The nanobody covers a mostly helical patch on a nucleotidyltransferase family protein from Alphaproteobacteria, where alanines, leucines and prolines lie among exposed aspartates and arginines. All structures and mutation effects here come from computation, and none has been measured in an experiment.

Target: MDQHLPALATASLAEQQQALAGIVLADPDLSAIVDLIADQDLPDGWLVAGAIYQTVWNRIAGHRRQTGIKDYDVIYFDPDTSYEAEDRVIRRMEAACRPLGLAVEVRNQARVHLWYEERFGFPIAPLTSSAESLLFYASTTHSVGVRRNAAGGLDMLAPYGLADVFAMHLRPNRLRPNGPSHDAKARRCLVTWPMLTVEWW

Starting nanobody: QVQLVEYGGGSVQAGGYLRLSCVASGSFSSIYAVGWYRQAPGKERELVASILSNGSTKYADSVKGRFTISRDNAKNTVYLQMNSLKPEDTAVYYCAALVLRGKGRTYWGQGTQVTVSS

A model of the two together, with the target as the first chain:
């Protein structure tokens, strides 16, 4: 059990970022995906959300490191919004992930507005960057991203900070009508991490 | 460019063992990960085991406790030790390698047959 990790909920952002970077770089699956994103030279490419905070929660809970982690969410931003361009990136990433034994989900953030309304029931304006998409995730707790930087460490996106990740607290994002998505995701997360606290919609 | 050749396939009786080798030509240090896959006739190719350059391993549930993946960097070789073989392990076994050189390239071997008789 890593008992020091929950105490980081009240630490500085810099301390929280250092701890998260250590977790990501020590995890063979997370580190492999961030290496692959850099090697693929994906424009504005990031590993985001699920696998990142779930790995932290597995460490806090004393679970096996991959408990509840089904796939790895990768985002990028390319103004070529054609279906065919995104499909080529998806296929290339999936092929590269086969020797890793990992399932990856890859999405061009420049295309999100083209399918968002059908999936979530309301339209959105086109995004302008990968970082912008994290502003609107259904739970602010989930809005985390990492990538390799030129120095060999990690760049991070955490527009709502990292305190809720280390506190194991799920907080809804009220910038959009996220109630159904937030509450459903929180219920699923509670099955694997019953110690989570949830702010319900 | 990396080429992969599998060795060590053959026929054994159930309960037996085999060790497969995946030998890489080219710089083994450029290989980030190696995975073993298998494909039985009429079935989809499935992951059996994988090993990263840092030694981390993963296994399919169907082979956990029976199969062990390992690597020998001096010999440019990844091994799959297969113990307690069952007839359902009968397949062509392939190795696949991921090389990180500016777009992540995957290379496949041509495969080696493993046949387990009851």
């Amino acid at each position: 059990m890593d008992q020091h990790l929950p105490a980081l909920a009240t630490a500085s952002l810099a301390e929280q970022q250092q701890a998260l970077a250590g977790i990501v770089l020590a995890d063979p699956d997370l580190s492999a995906i961030v290496d692959l994103i850099a090697d693929q030279d994906l424009p504005d490419g990031w590993l985001v959300a699920g696998a990142i905070y779930q790995t932290v929660w597995n460490r806090i809970a004393g679970h096996r490191r991959q408990t509840g982690i089904k796939d790895y969410d990768v985002i990028y931003f390319d103004p070529d919004t054609s279906y065919e361009a995104e499909d080529r990136v998806i296929r290339r990433m999936e092929a590269a992930c086969r020797p890793l034994g990992l399932a990856v989900e890859v999405r061009n953030q420049a295309r999100v507005h083209l399918w968002y309304e059908e999936r979530f029931g309301f339209p959105i304006a086109p995004l302008t960057s990968s970082a912008e998409s994290l502003l609107f995730y259904a739970s602010t707790t989930h809005s985390v991203g990492v990538r390799r930087n030129a120095a060999g460490g990690l760049d991070m996106l955490a527009p709502y900070g990292l305190a809720d990740v280390f506190a194991m607290h799920l907080r809804p994002n009220r910038l959009r009508p996220n109630g159904p998505s937030h509450d459903a995701k929180a219920r699923r997360c509670l099955v694997t991490w019953p110690m989570l606290t949830v702010e319900w919609w | 460019q990396v080429q992969l050749v599998e060795y060590g396939g053959g026929s054994v009786q159930a309960g037996g063992y085999l060790r497969l080798s995946c030998v890489a030509s080219g710089s083994f240090s450029s290989i980030y990960a190696v995975g073993w896959y298998r494909q039985a006739p009429g079935k989809e190719r499935e992951l059996v085991a994988s090993i990263l350059s840092n030694g981390s391993t993963k296994y399919a549930d169907s082979v956990k406790g029976r199969f062990t993946i390992s690597r020998d960097n001096a010999k440019n070789t990844v091994y799959l030790q297969m113990n307690s073989l069952k007839p359902e392990d009968t397949a062509v076994y392939y190795c696949a390698a991921l090389v990180l050189r500016g777009k992540g390239r995957t290379y496949w071997g041509q495969g080696t047959q493993v046949t387990v008789s009851s």

Numbering runs sequentially along each chain, not by an antibody scheme. At the start, the binder's CDR1 faces target A32 and D35, CDR2 faces P28 and D29, and CDR3 reaches from P99 to D39 and Q40. Each design is compared with the template, the best binder so far.

According to the structural model, L100I greatly decreases binding to the target. The binder's L100, in CDR3, rests against target L36 and D39, while the isoleucine design has no reliable placement. The two side chains are equally large, so the fit probably depends on leucine's shape.

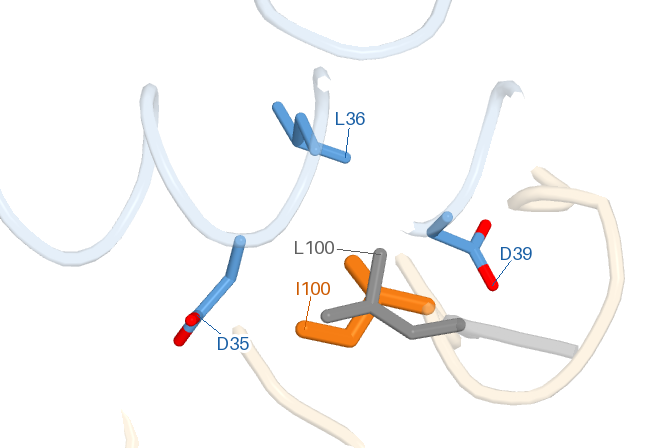
L100I beside target D35, L36 and D39, with the old side chain gray, the new one orange and target residues blue. Throughout, dashed lines are the polar contacts of just the one model drawn; the text goes by what most predictions agree on, which may be fewer bonds.

The complex formed by the target and the binder bearing Y32K is predicted to be about as tight as with the template. In CDR1, tyrosine lies against target A32, D35 and L100 and hydrogen-bonds to D35. Lysine keeps the A32 contact and forms a salt bridge with D35, perhaps offsetting the lost ring packing. Elsewhere, binder A33 gains contact with target L100, and binder K58 loses its bond to the target G101 backbone. The tyrosine stays.

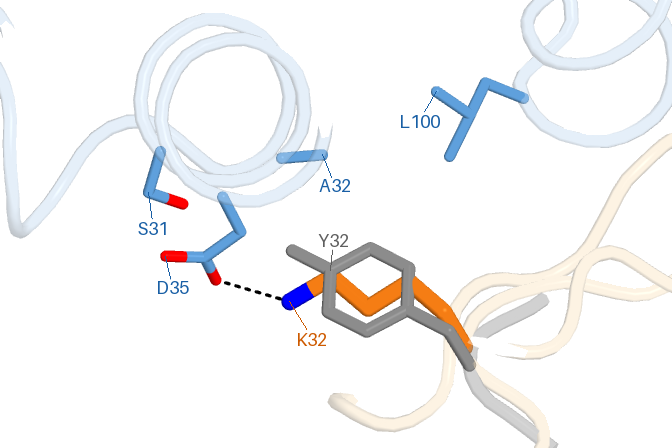
Y32K with target S31, A32, D35 and L100.

The predicted affinity class for K103I/G104N is severely compromised. Both original CDR3 residues hydrogen-bond through their backbones, K103 to target D39 and Q40 and G104 to D39. The new design cannot be docked with confidence. A branched residue and the loss of a glycine may restrict the loop, though their effects cannot be separated.

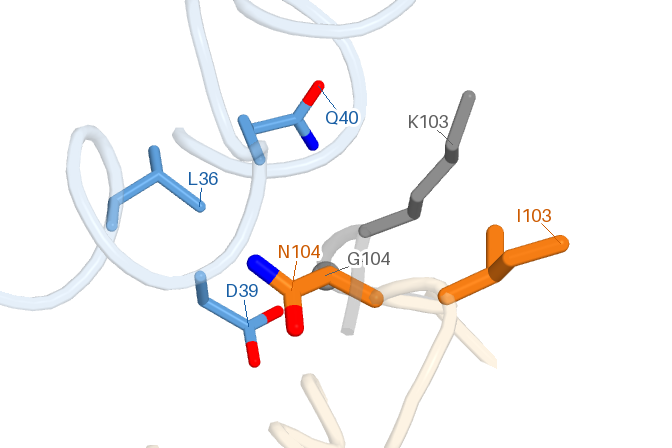
K103I/G104N laid onto the template's pose, with target L36, D39 and Q40.

With G102N, the binder's predicted affinity falls. This CDR3 glycine only grazes target D39, yet asparagine leaves the binding mode uncertain. Glycine may matter here for the backbone angles it allows.

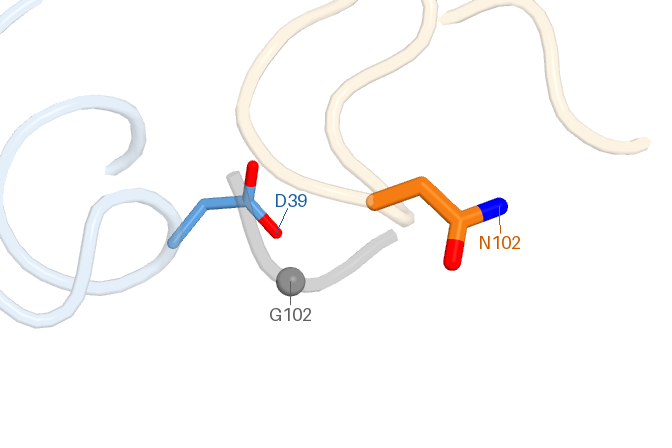
G102N next to target D39.

After G102R/K103Y, the binder is predicted to bind more loosely. Arginine might seem a good partner for target D39, but no dependable complex emerges. The pair removes the same glycine and puts a ring at a position whose backbone bonds to target D39 and Q40, and either change could disturb the loop.

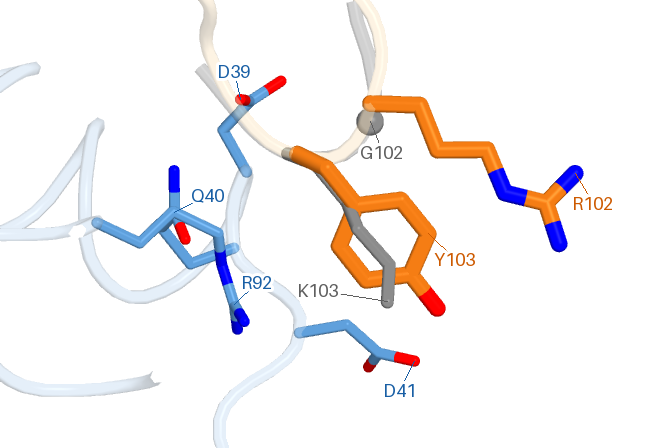
G102R/K103Y with target D39, Q40, D41 and R92.

In the model, L100K sharply decreases binding. The CDR3 leucine's packing against target L36 and D39 gives way to an unresolved arrangement. Despite the nearby aspartates, this site seems to need a nonpolar side chain of a particular shape, which would also account for isoleucine.

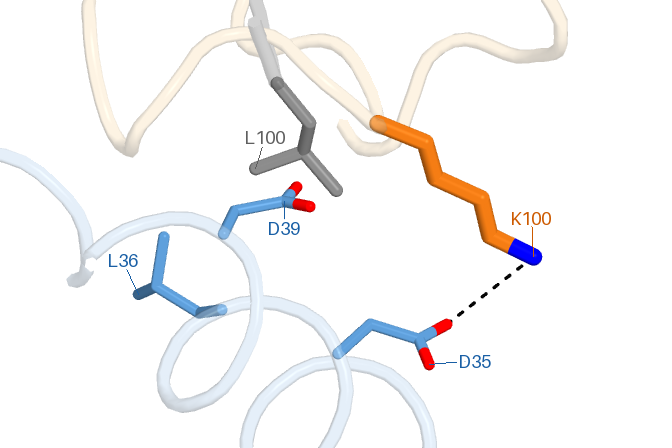
L100K with target D35, L36 and D39.

The complex with the binder bearing S50N/L98P is expected to be much looser than with the template. Binder S50 in CDR2 just brushes target P99 and L100, while binder L98 in CDR3 nestles against A96, P99 and L100. No trustworthy geometry is found for the pair. Proline could distort the base of CDR3, and asparagine could crowd the interface.

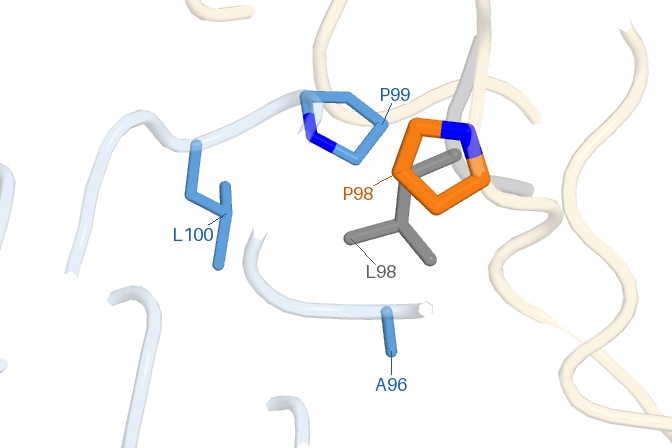
L98P laid onto the template's pose, with target A96, P99 and L100.

For L98I, the computed affinity is compromised. This isolates the CDR3 leucine that covers target A96, P99 and L100, and even its isomer leaves the placement in doubt. Branching next to the backbone probably suits this nonpolar patch less well.

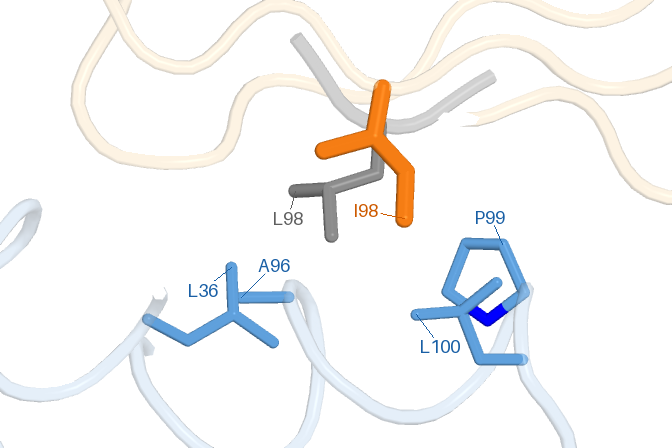
L98I among target L36, A96, P99 and L100.

When Y32R/S56D modifies the binder, its expected affinity drops. The tyrosine's contacts with target A32, D35 and L100 are replaced by no clear interface, as is the contact of CDR2 S56 with target P28. Since lysine is tolerated at binder position 32, positive charge alone is an unlikely cause. Arginine's bulkier tip or the new aspartate near target D29 may be responsible.

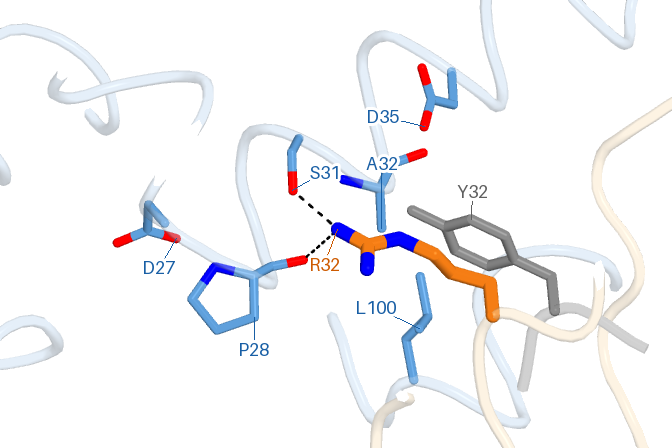
Y32R with target D27, P28, S31, A32, D35 and L100.

After G102A, the binder is expected to hold the target more loosely. Adding just a methyl group to this CDR3 position, at the edge of target D39, makes the modelled complex unreliable. Together with the asparagine and arginine designs, this suggests that the loop needs glycine's flexibility or lack of bulk.

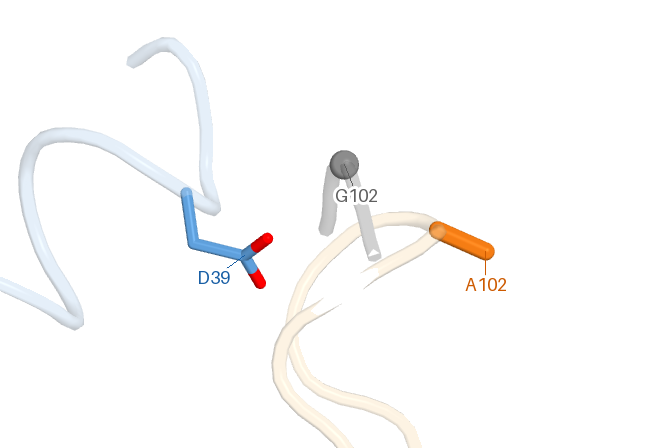
G102A next to target D39.

According to the model, Y32Q/N54F strongly decreases binding. Glutamine offers target D35 neither tyrosine's packing ring nor lysine's charge. Binder N54 in CDR2 has no consistent target contact, so phenylalanine there could act through the loop's shape. With no credible docking, the cause remains open.

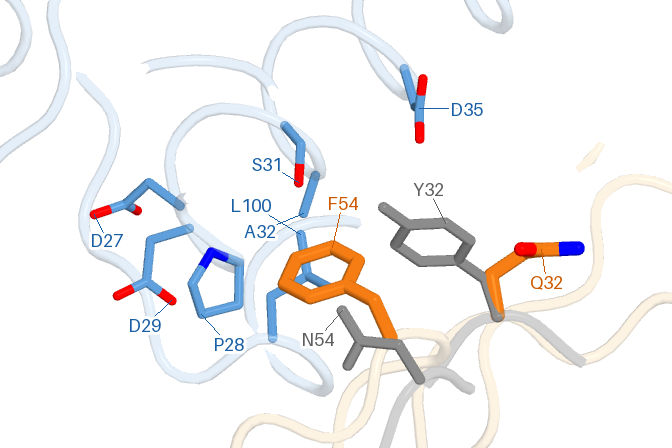
Y32Q/N54F laid onto the template's pose, with target D27, P28, D29, S31, A32, D35 and L100.

The complex with the binder bearing R101G is predicted to be tighter than with the template. This CDR3 position hydrogen-bonds to target D39 through its backbone both before and after, so the contacts do not explain the gain. Glycine may let the loop settle more easily around the aspartate. This design becomes the template.

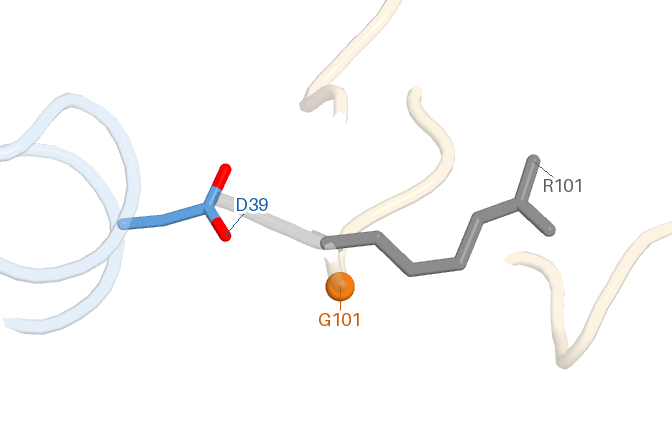
R101G next to target D39.

The predicted affinity class for L52I/L100T is heavily compromised. In the template, CDR2 L52 touches target P28 and CDR3 L100 touches target D39, but the variant finds no convincing position. Both new residues branch next to the backbone. The earlier substitutions of binder L100 make threonine a suspect, although L52I is not tested alone.

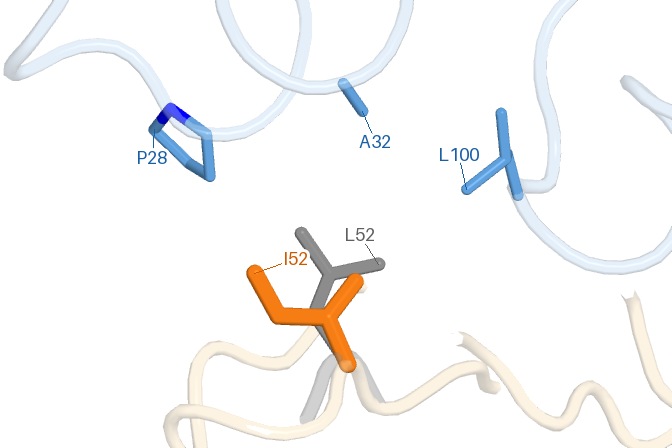
L52I laid onto the template's pose, with target P28, A32 and L100.

Through L52Y, the binder's computed affinity rises. The CDR2 tyrosine keeps leucine's contact with target P28, extends to target L100 and hydrogen-bonds to D29. A ring with a polar tip plausibly suits this border between nonpolar and acidic surface. Meanwhile, the binder K103 backbone regains a bond to target D39, and binder Y32 stops packing against target D35 and L100. L52Y joins R101G in the template.

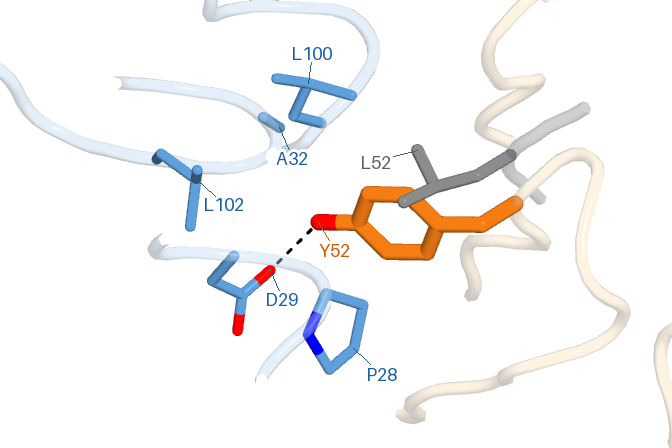
L52Y with target P28, D29, A32, L100 and L102.

After Y32K/K103G, the binder is predicted to bind much more tightly. In CDR1, lysine keeps the contact with target A32, replaces the hydrogen bond to D35 with a salt bridge and adds a hydrogen bond to S31, despite lying near the positive target R148. In CDR3, G103 keeps the backbone bond to target D39 but not the one to Q40. Binder Y37 and S50 gain hydrogen bonds to target R98 and the P99 backbone, respectively, while some packing on target P99 and G101 is lost.

Y32K alone made little difference earlier, so the gain may come from the glycine, from the pair, or from Y52 now covering target L100 in place of Y32. Both mutations are kept.

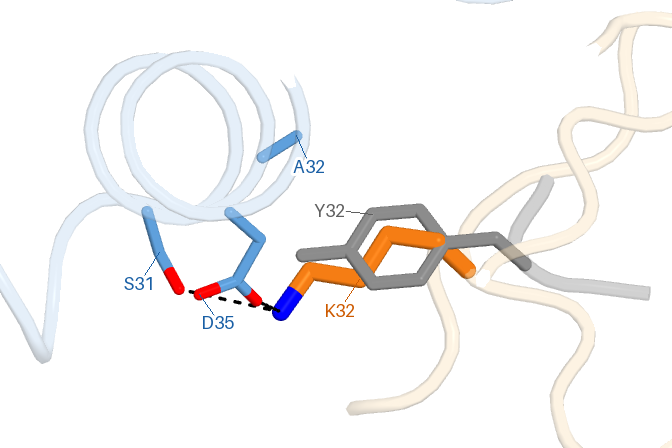
Y32K with target S31, A32 and D35.

The best design overall carries Y32K/L52Y/R101G/K103G. It has a confidently modelled interface and is predicted to bind far better than the starting nanobody.

Final nanobody: QVQLVEYGGGSVQAGGYLRLSCVASGSFSSIKAVGWYRQAPGKERELVASIYSNGSTKYADSVKGRFTISRDNAKNTVYLQMNSLKPEDTAVYYCAALVLGGGGRTYWGQGTQVTVSS

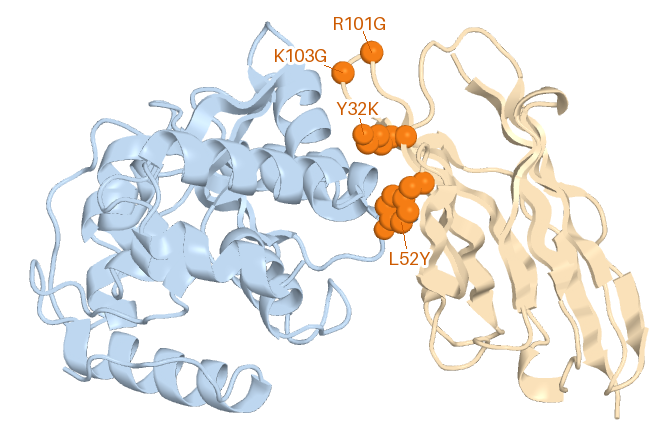
The final complex, with the target pale blue, the binder pale orange and the side chains that differ from the start as orange spheres.

On this target, the predictions favor a glycine run at binder positions 101 to 104, whose backbone hydrogen-bonds to target D39 and Q40. They favor leucine at binder 98, against target A96, and at binder 100, against D35, L36 and D39. Tyrosine at binder 52 spans target P28, D29 and L100, and lysine at binder 32 pairs with D35, at least alongside the other retained mutations. Unchanged binder residues complete the interface: Y37 and W108 on target R98, K58 on D29, and T106 on A96 and P99.

The predictions argue against replacing either CDR3 leucine, even with isoleucine, against adding a side chain at binder 102 and, less certainly, against larger or branched replacements at binder 103 and 104. A nearby aspartate is not reason enough to add positive charge, since around target D39 the models prefer backbone hydrogen bonds from a small, flexible loop.